# Minibinder design against a WYL domain-containing protein

The target is a WYL domain-containing protein from Gammaproteobacteria.

Target sequence: MLGDQTMLPDAVQILSAAIANKRCVQIYYKSQARPRVIEPHVLFRSKSGRYVVESFQIRGYCSNKRQPPFWRPFQLKKIVNMRVMPELFNLREKEGFSTIRKMVTGEVLSAAEEGLEDYFYFNPEVCGPPKPAGWGESTYRLQS

Starting minibinder: MNYTAEVLKDKDGDKEIYAYYEDMQIDIYTYSDGLVMVNNTGKTEEQKEIAKEIVKEVLEKLQ

A model of the two together, with the target as the first chain:
Amino acid sequence: MLGDQTMLPDAVQILSAAIANKRCVQIYYKSQARPRVIEPHVLFRSKSGRYVVESFQIRGYCSNKRQPPFWRPFQLKKIVNMRVMPELFNLREKEGFSTIRKMVTGEVLSAAEEGLEDYFYFNPEVCGPPKPAGWGESTYRLQS
Amino acid sequence: MNYTAEVLKDKDGDKEIYAYYEDMQIDIYTYSDGLVMVNNTGKTEEQKEIAKEIVKEVLEKLQ
């Protein structure tokens, strides 16, 4: 299925489309046997080149007794398999997405937006960070 | 400060830290390149400031 090294461009395309269309995605992550269902919100590449999708997980595997729903970043290279689902999601502003969006650094490749399900443009260089400050939950990123 | 934390370490050095303080959950994801992602359930400004201090303390302990 998706390998750990050779499927990154396909994963970027798949997740970018899912973000733009606000479609849920089923993923298998690392060696975990049970899948997760996520609402992918922001796909970015860190300053060191790491591809990460910050997502709101609504159901599926949890290893720490934290039960969905919760926010969780997933590294694309650790996604073993994924399937875009027909299930749609709404932007999780009340669950703190605007704070999460503000805290993402590096190159944003795709980010979920309100009311844009019918139109998607593929220009990752213009998918900029959000500007609002003081929103929702606090999310901190530390870069060396 | 009285919190509890569980650390799950991946074989490549990446870590997931699940912290609890009162009814607040603080999830910290650290990566070997220095990236840190934090998600917490705190709503008030006091809770957010407490979460910042917990994250700082956890990261210092993991060095």

All structures and outcomes here come from a prediction model, and real binding may differ.

Trial 1. With D10Y, I26W, D33E and N40Y, predicted binding is greatly reduced. The variant cannot be placed reliably, so its contacts are unknown. In the starting design, D10 on the first strand forms salt bridges with target K30 and K78, and loop residue D33 binds target S48 and R50. Losing the charge of D10 may matter, but the four edits cannot be separated.

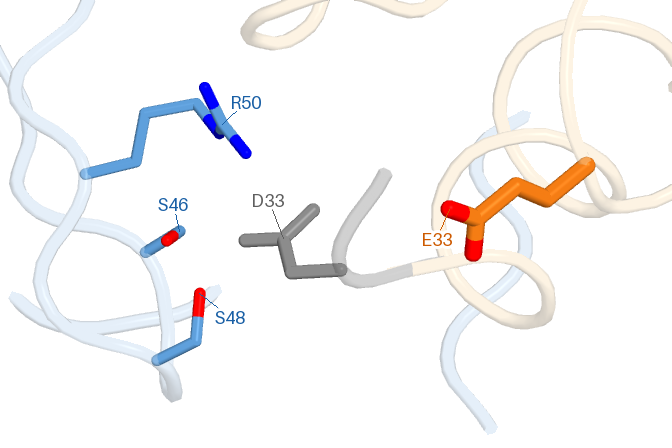
D33E near target S46, S48 and R50, with the variant laid onto the earlier pose (old side chain gray, new orange, target blue). Throughout, dashed lines are the polar contacts of just the one model drawn; the description keeps to bonds found in a majority of the models.

Trial 2. D12K and E16Q give a design predicted to bind far more weakly. Its position on the target is uncertain. Originally, loop residue D12 pairs with target K78, and E16 on the second strand with target K30 and R72. Reversing one negative charge and removing another probably suits this basic surface poorly.

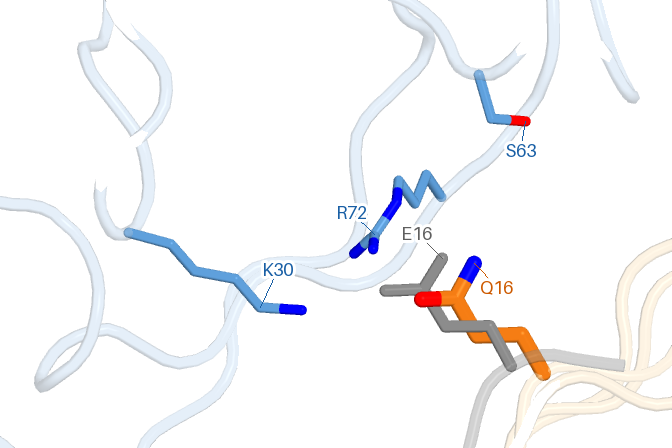
E16Q near target K30, S63 and R72.

Trial 3. Y18F and V36I leave predicted binding essentially unchanged. The binder shifts, and its ring at 18 moves from target R66 to N64, while binder A19 and Y20 lose their hydrogen bonds to R66. Position 36 makes no lasting contact either way. The tyrosine hydroxyl appears dispensable here, and the starting design remains the working design.

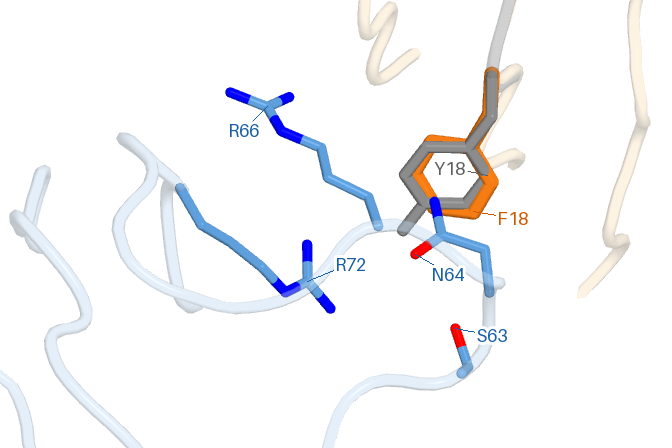
Y18F near target S63, N64, R66 and R72.

Trial 4. After Y18Q, predicted binding is reduced. The binder docks differently, and the glutamine only grazes target R66, against which the tyrosine rests. Since phenylalanine is tolerated, the flat aromatic ring seems to be what counts.

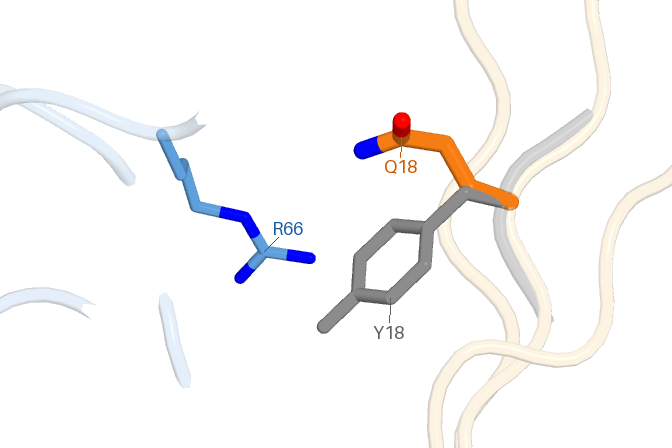
Y18Q near target R66, with the old binder laid onto the new pose.

Trial 5. Y31W makes no appreciable difference to predicted binding. On the third strand, the larger ring keeps the packing against target R50 and Q75 and adds V52 and P73. The binder shifts, however, and its residues 18 to 20 lose contacts with target R66, which may offset the gain. The edit is not kept.

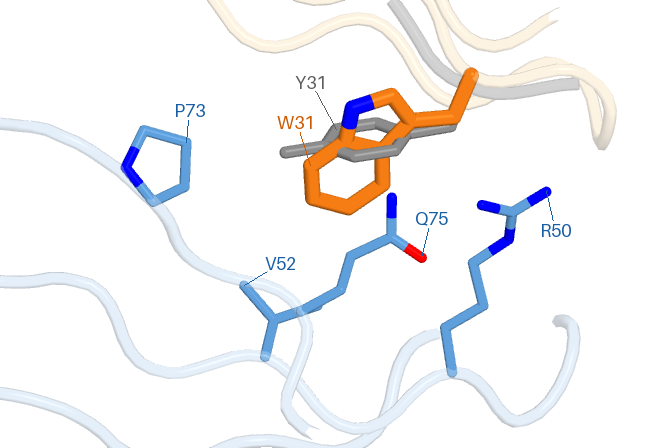
Y31W near target R50, V52, P73 and Q75.

Trial 6. The variant with Y18L and Y20V is predicted to bind more weakly. Both second-strand tyrosines lie against target R66, and Y20 also hydrogen-bonds to it. The smaller aliphatic replacements hold no contact, and the binder sits differently, again suggesting that rings suit this patch.

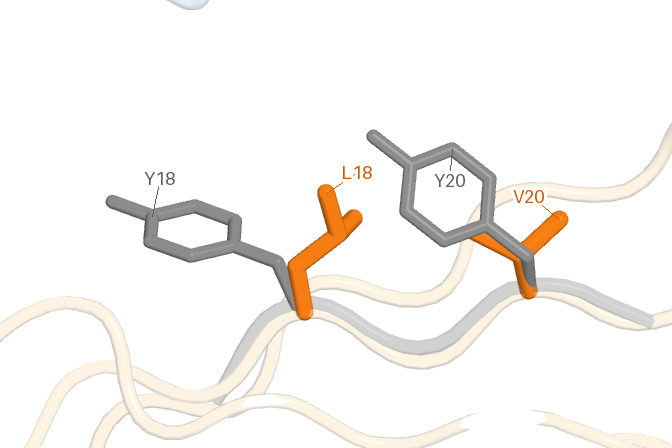
Y20V and Y18L, with the old binder laid onto the new pose and no target residue close enough to draw.

Trial 7. With D14E, predicted binding is about the same. The longer second-strand acid keeps the salt bridges to target R50 and K78 and the hydrogen bond to Q75. The binder shifts, though, and its D10 and D12 lose their salt bridges, while its K9 approaches the like charges of target K30 and K78. The working design keeps D14.

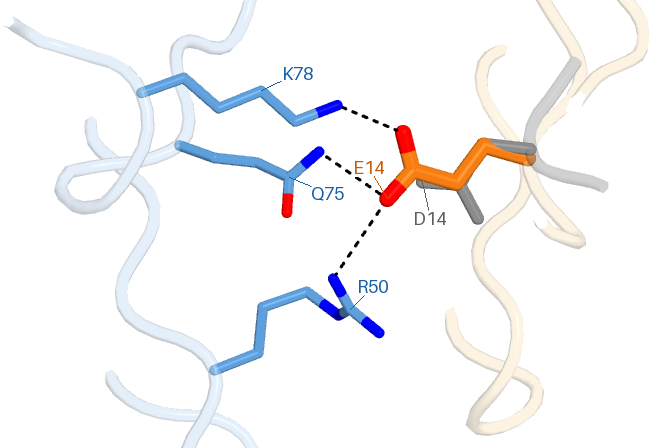
D14E near target R50, Q75 and K78, with the old binder laid onto the new pose.

Trial 8. D14N and Y31L sharply reduce predicted binding. No trustworthy arrangement of the complex emerges. The edits remove an acid and a ring that both engage target R50 and Q75. The earlier tolerated edits at these positions preserve charge and aromaticity, so either loss could be responsible.

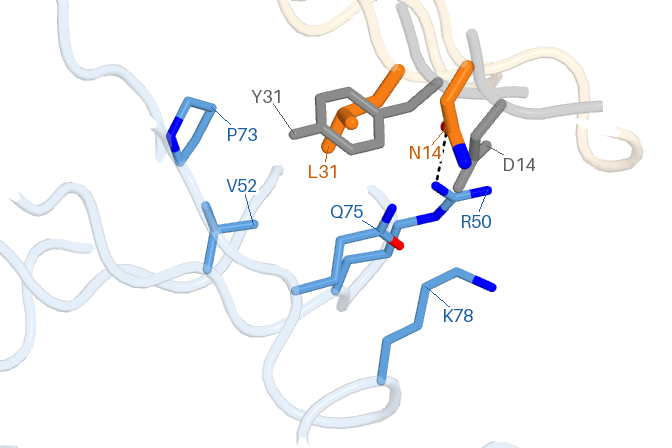
D14N and Y31L near target R50, V52, P73, Q75 and K78.

Trial 9. E6D improves predicted binding. The glutamate on the first strand has no stable partner, whereas the aspartate forms a salt bridge with target R141. The binder shifts, giving up contacts with target R66 as its M1, Y3 and T4 engage target Q143 and S144. The shorter acid may help align the first strand with the target's C-terminal strand. This becomes the working design.

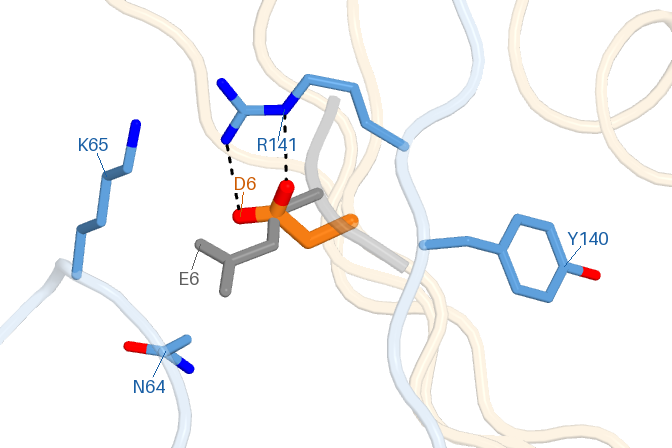
E6D near target N64, K65, Y140 and R141.

Trial 10. Under N2V, L8Y, L35F and K61E, predicted binding is reduced. Binder F35 gains packing against target F44 and S46, and Y8 trades target T139 for S63. However, V2 makes no contact, helix position 61 loses its hydrogen bond to the target Q143 backbone, and binder M1 and Y3 lose theirs to target S144. Loosening at this end plausibly outweighs the new packing.

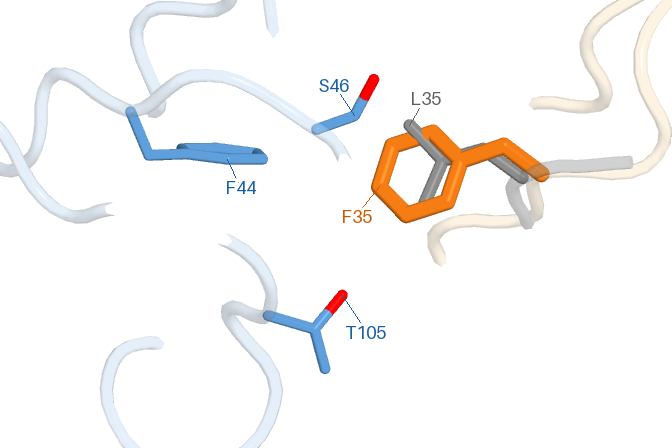
L35F near target F44, S46 and T105.

Trial 11. D6L yields a design predicted to bind more weakly. Leucine cannot form the salt bridge with target R141. The binder shifts and regains contacts with target R66, while its Y3 lets go of target S144. This largely reverses the changes of trial 9, supporting a role for the short acid in positioning the strand.

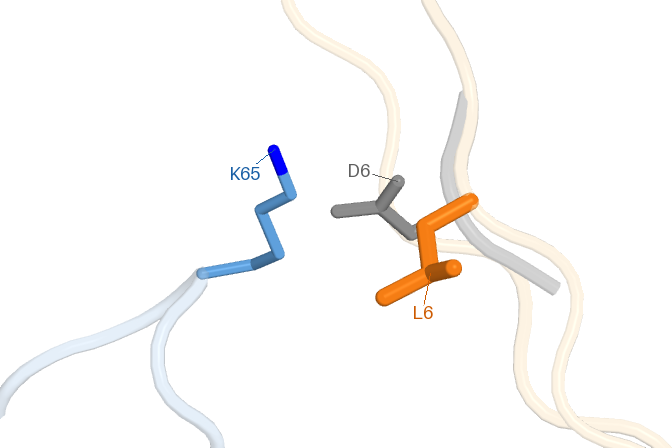
D6L near target K65, with the old binder laid onto the new pose.

Trial 12. With N39Y and K61R, the design is predicted to bind more tightly. On the fourth strand, tyrosine retains the asparagine's hydrogen bond to target E54, loses the one to the W71 backbone, and extends packing from W71 and I100 to E54, R72, P73 and M103. Binder R61 keeps the bond to the target Q143 backbone and adds packing against L142. Either edit may contribute, and both enter the working design.

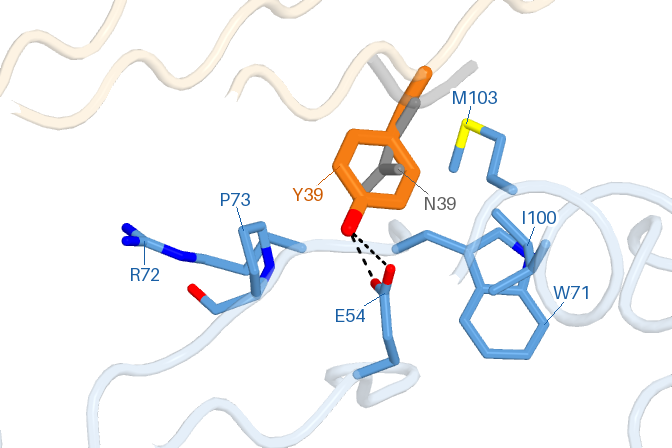
N39Y near target E54, W71, R72, P73, I100 and M103.

Trial 13. Predicted binding is improved by K9V, K15Y, E16D and L35D together. Binder D35 gains a salt bridge with target R50, while binder D14 loses its own. V9 keeps the backbone bond to target S138, and Y15 only brushes target Y140. D16 still pairs with target K30 and R72, although it lies near the acidic E137. Elsewhere, binder K11 bonds to the target W135 backbone and binder D12 reaches target K77. A more negative binder probably suits this basic face, and all four edits carry forward.

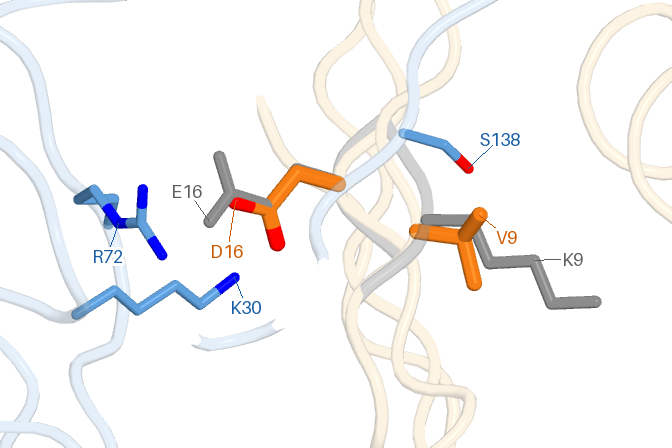
E16D and K9V near target K30, R72 and S138.

Trial 14. Y39W reduces predicted binding. Tryptophan packs only against target W71 and I100, giving up the hydrogen bond to E54 and the rest of the tyrosine's packing. The site seems to need a ring that fits and carries a hydroxyl, more than it needs bulk.

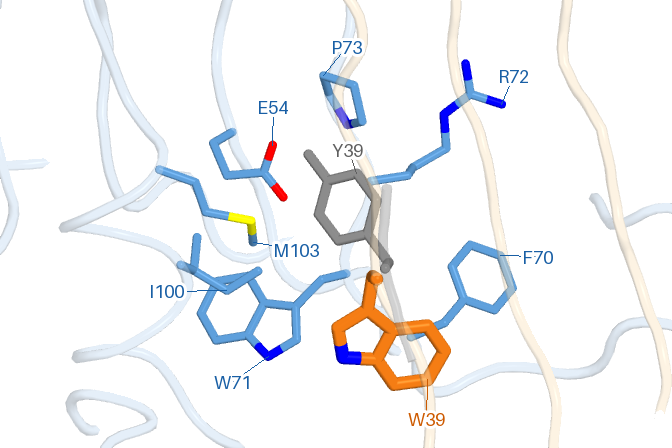
Y39W near target E54, F70, W71, R72, P73, I100 and M103.

Trial 15. Reverting position 16 with D16E leaves predicted binding unchanged. Both acids pair with target K30 and R72 and sit near E137, and glutamate adds a hydrogen bond to S63. The gain in trial 13 therefore probably comes from the other edits. D16 stays.

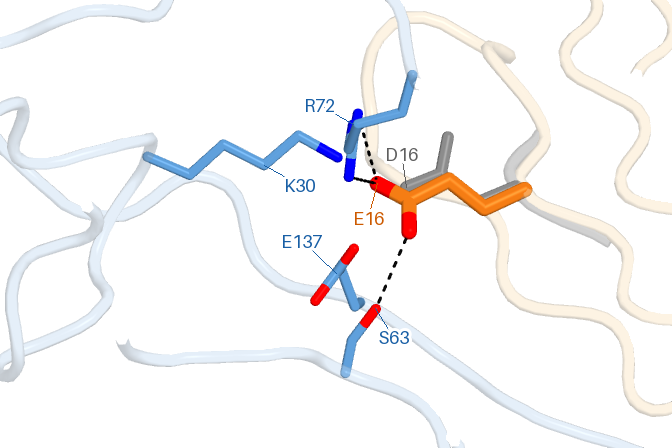
D16E near target K30, S63, R72 and E137.

Trial 16. With D10P and N40D, predicted binding is strongly reduced. Position 10 loses its salt bridges to target K30 and K78, and loop position 40 no longer rests on target R66. Binder K11 also loses its backbone bond to target W135. Proline may distort the end of the strand as well as removing a charge, though its effect is not isolated.

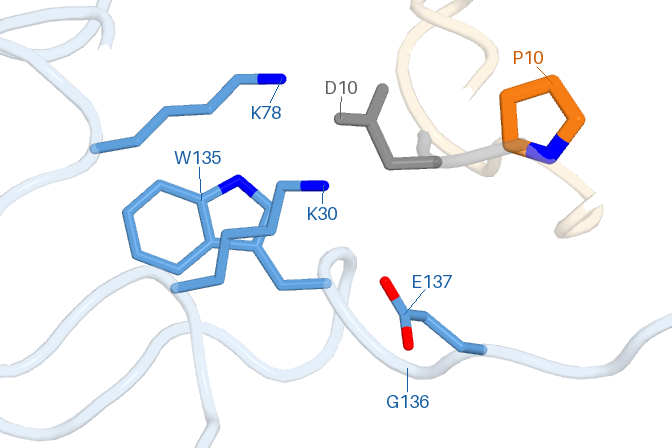
D10P near target K30, K78, W135, G136 and E137.

Trial 17. D12Q, Y31E, D33S and M37Q produce a design predicted to bind more weakly. Q12 gives up salt bridges to target K77 and K78, and S33 the one to target R50. E31 pairs with R50, but binder D35 stops doing so. Q37 hydrogen-bonds to target E54 yet loses the methionine's packing on F44. The new polar contacts apparently do not make up for these losses.

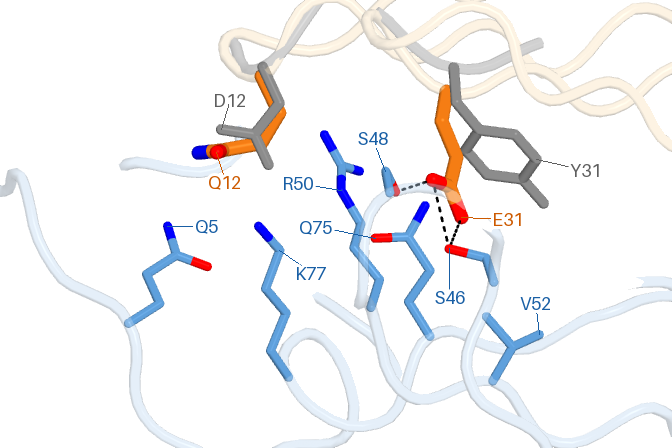
Y31E and D12Q near target Q5, S46, S48, R50, V52, Q75 and K77.

Trial 18. After Y3K, A5T, K11A and Q25N, predicted binding is much reduced. The binder shifts, and positions 3, 5 and 11 lose their backbone hydrogen bonds to target S144, L142 and W135. N25 contacts target R66 but leaves N64. The strand pairing comes apart at both ends, perhaps because the Y3 and K11 side chains help hold it by packing on target S144 and W135.

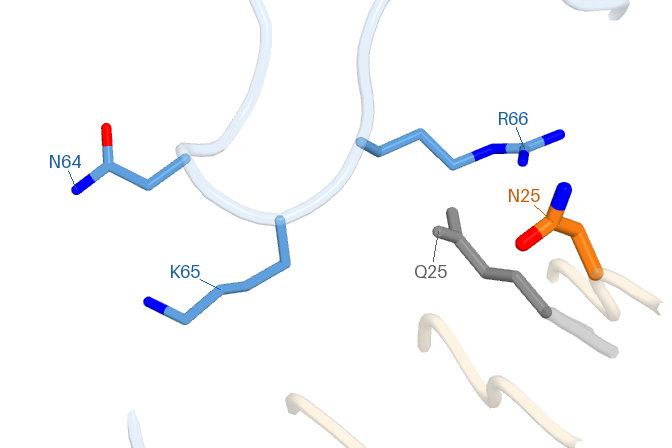
Q25N near target N64, K65 and R66.

Trial 19. The variant with K11Y and D14H is predicted to bind far more weakly. Y11 still lies against target W135 but lacks the backbone bond. H14 loses the salt bridge to target K78 and the hydrogen bond to Q75. As in trial 8, a large drop accompanies loss of the acid at 14, although a second edit is again present.

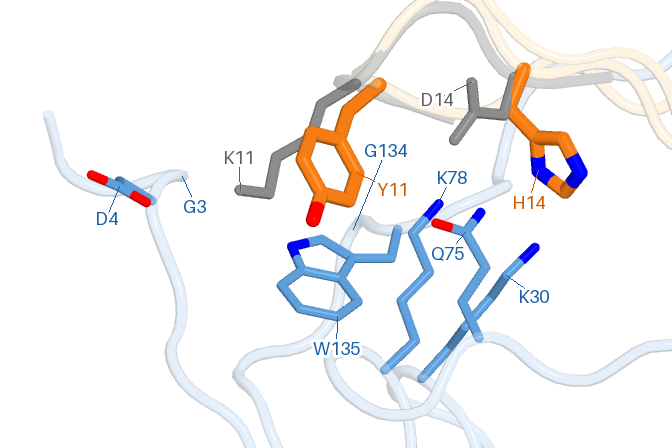
K11Y and D14H near target G3, D4, K30, Q75, K78, G134 and W135.

The best design comes from trial 13 and carries E6D, K9V, K15Y, E16D, L35D, N39Y and K61R. It is predicted to bind far more tightly than the starting design, with a confidently modelled interface.

Final sequence: MNYTADVLVDKDGDYDIYAYYEDMQIDIYTYSDGDVMVYNTGKTEEQKEIAKEIVKEVLERLQ

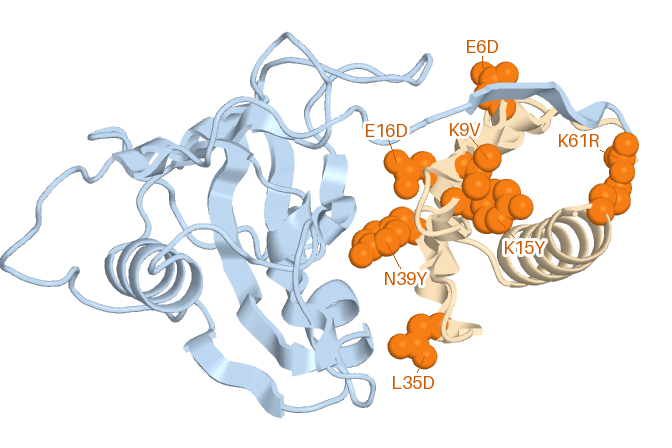
The final complex, with the target pale blue, the binder pale orange and side chains that differ from the start as orange spheres.

The predictions favor a binder whose first strand and flanking loops pair with the target's C-terminal stretch, from W135 to S144, through backbone bonds at positions 3, 5, 7, 9 and 11. A short acid at binder position 6 meets target R141, and R61 supports the end of this pairing. They also favor acids at binder positions 10, 12, 14, 16, 33 and 35, facing target K30, R50, R72, K77 and K78.

For packing, the predictions favor aromatic rings at binder positions 18 and 31, and tyrosine at 39 against target E54, W71, P73, I100 and M103. Binder Y29 and M37 also cover target P73. The changes they disfavor are neutralizing or reversing the acids, disturbing the paired strand, replacing the interface rings with smaller side chains, and enlarging position 39 to tryptophan, though many of these appear only in combination with other edits.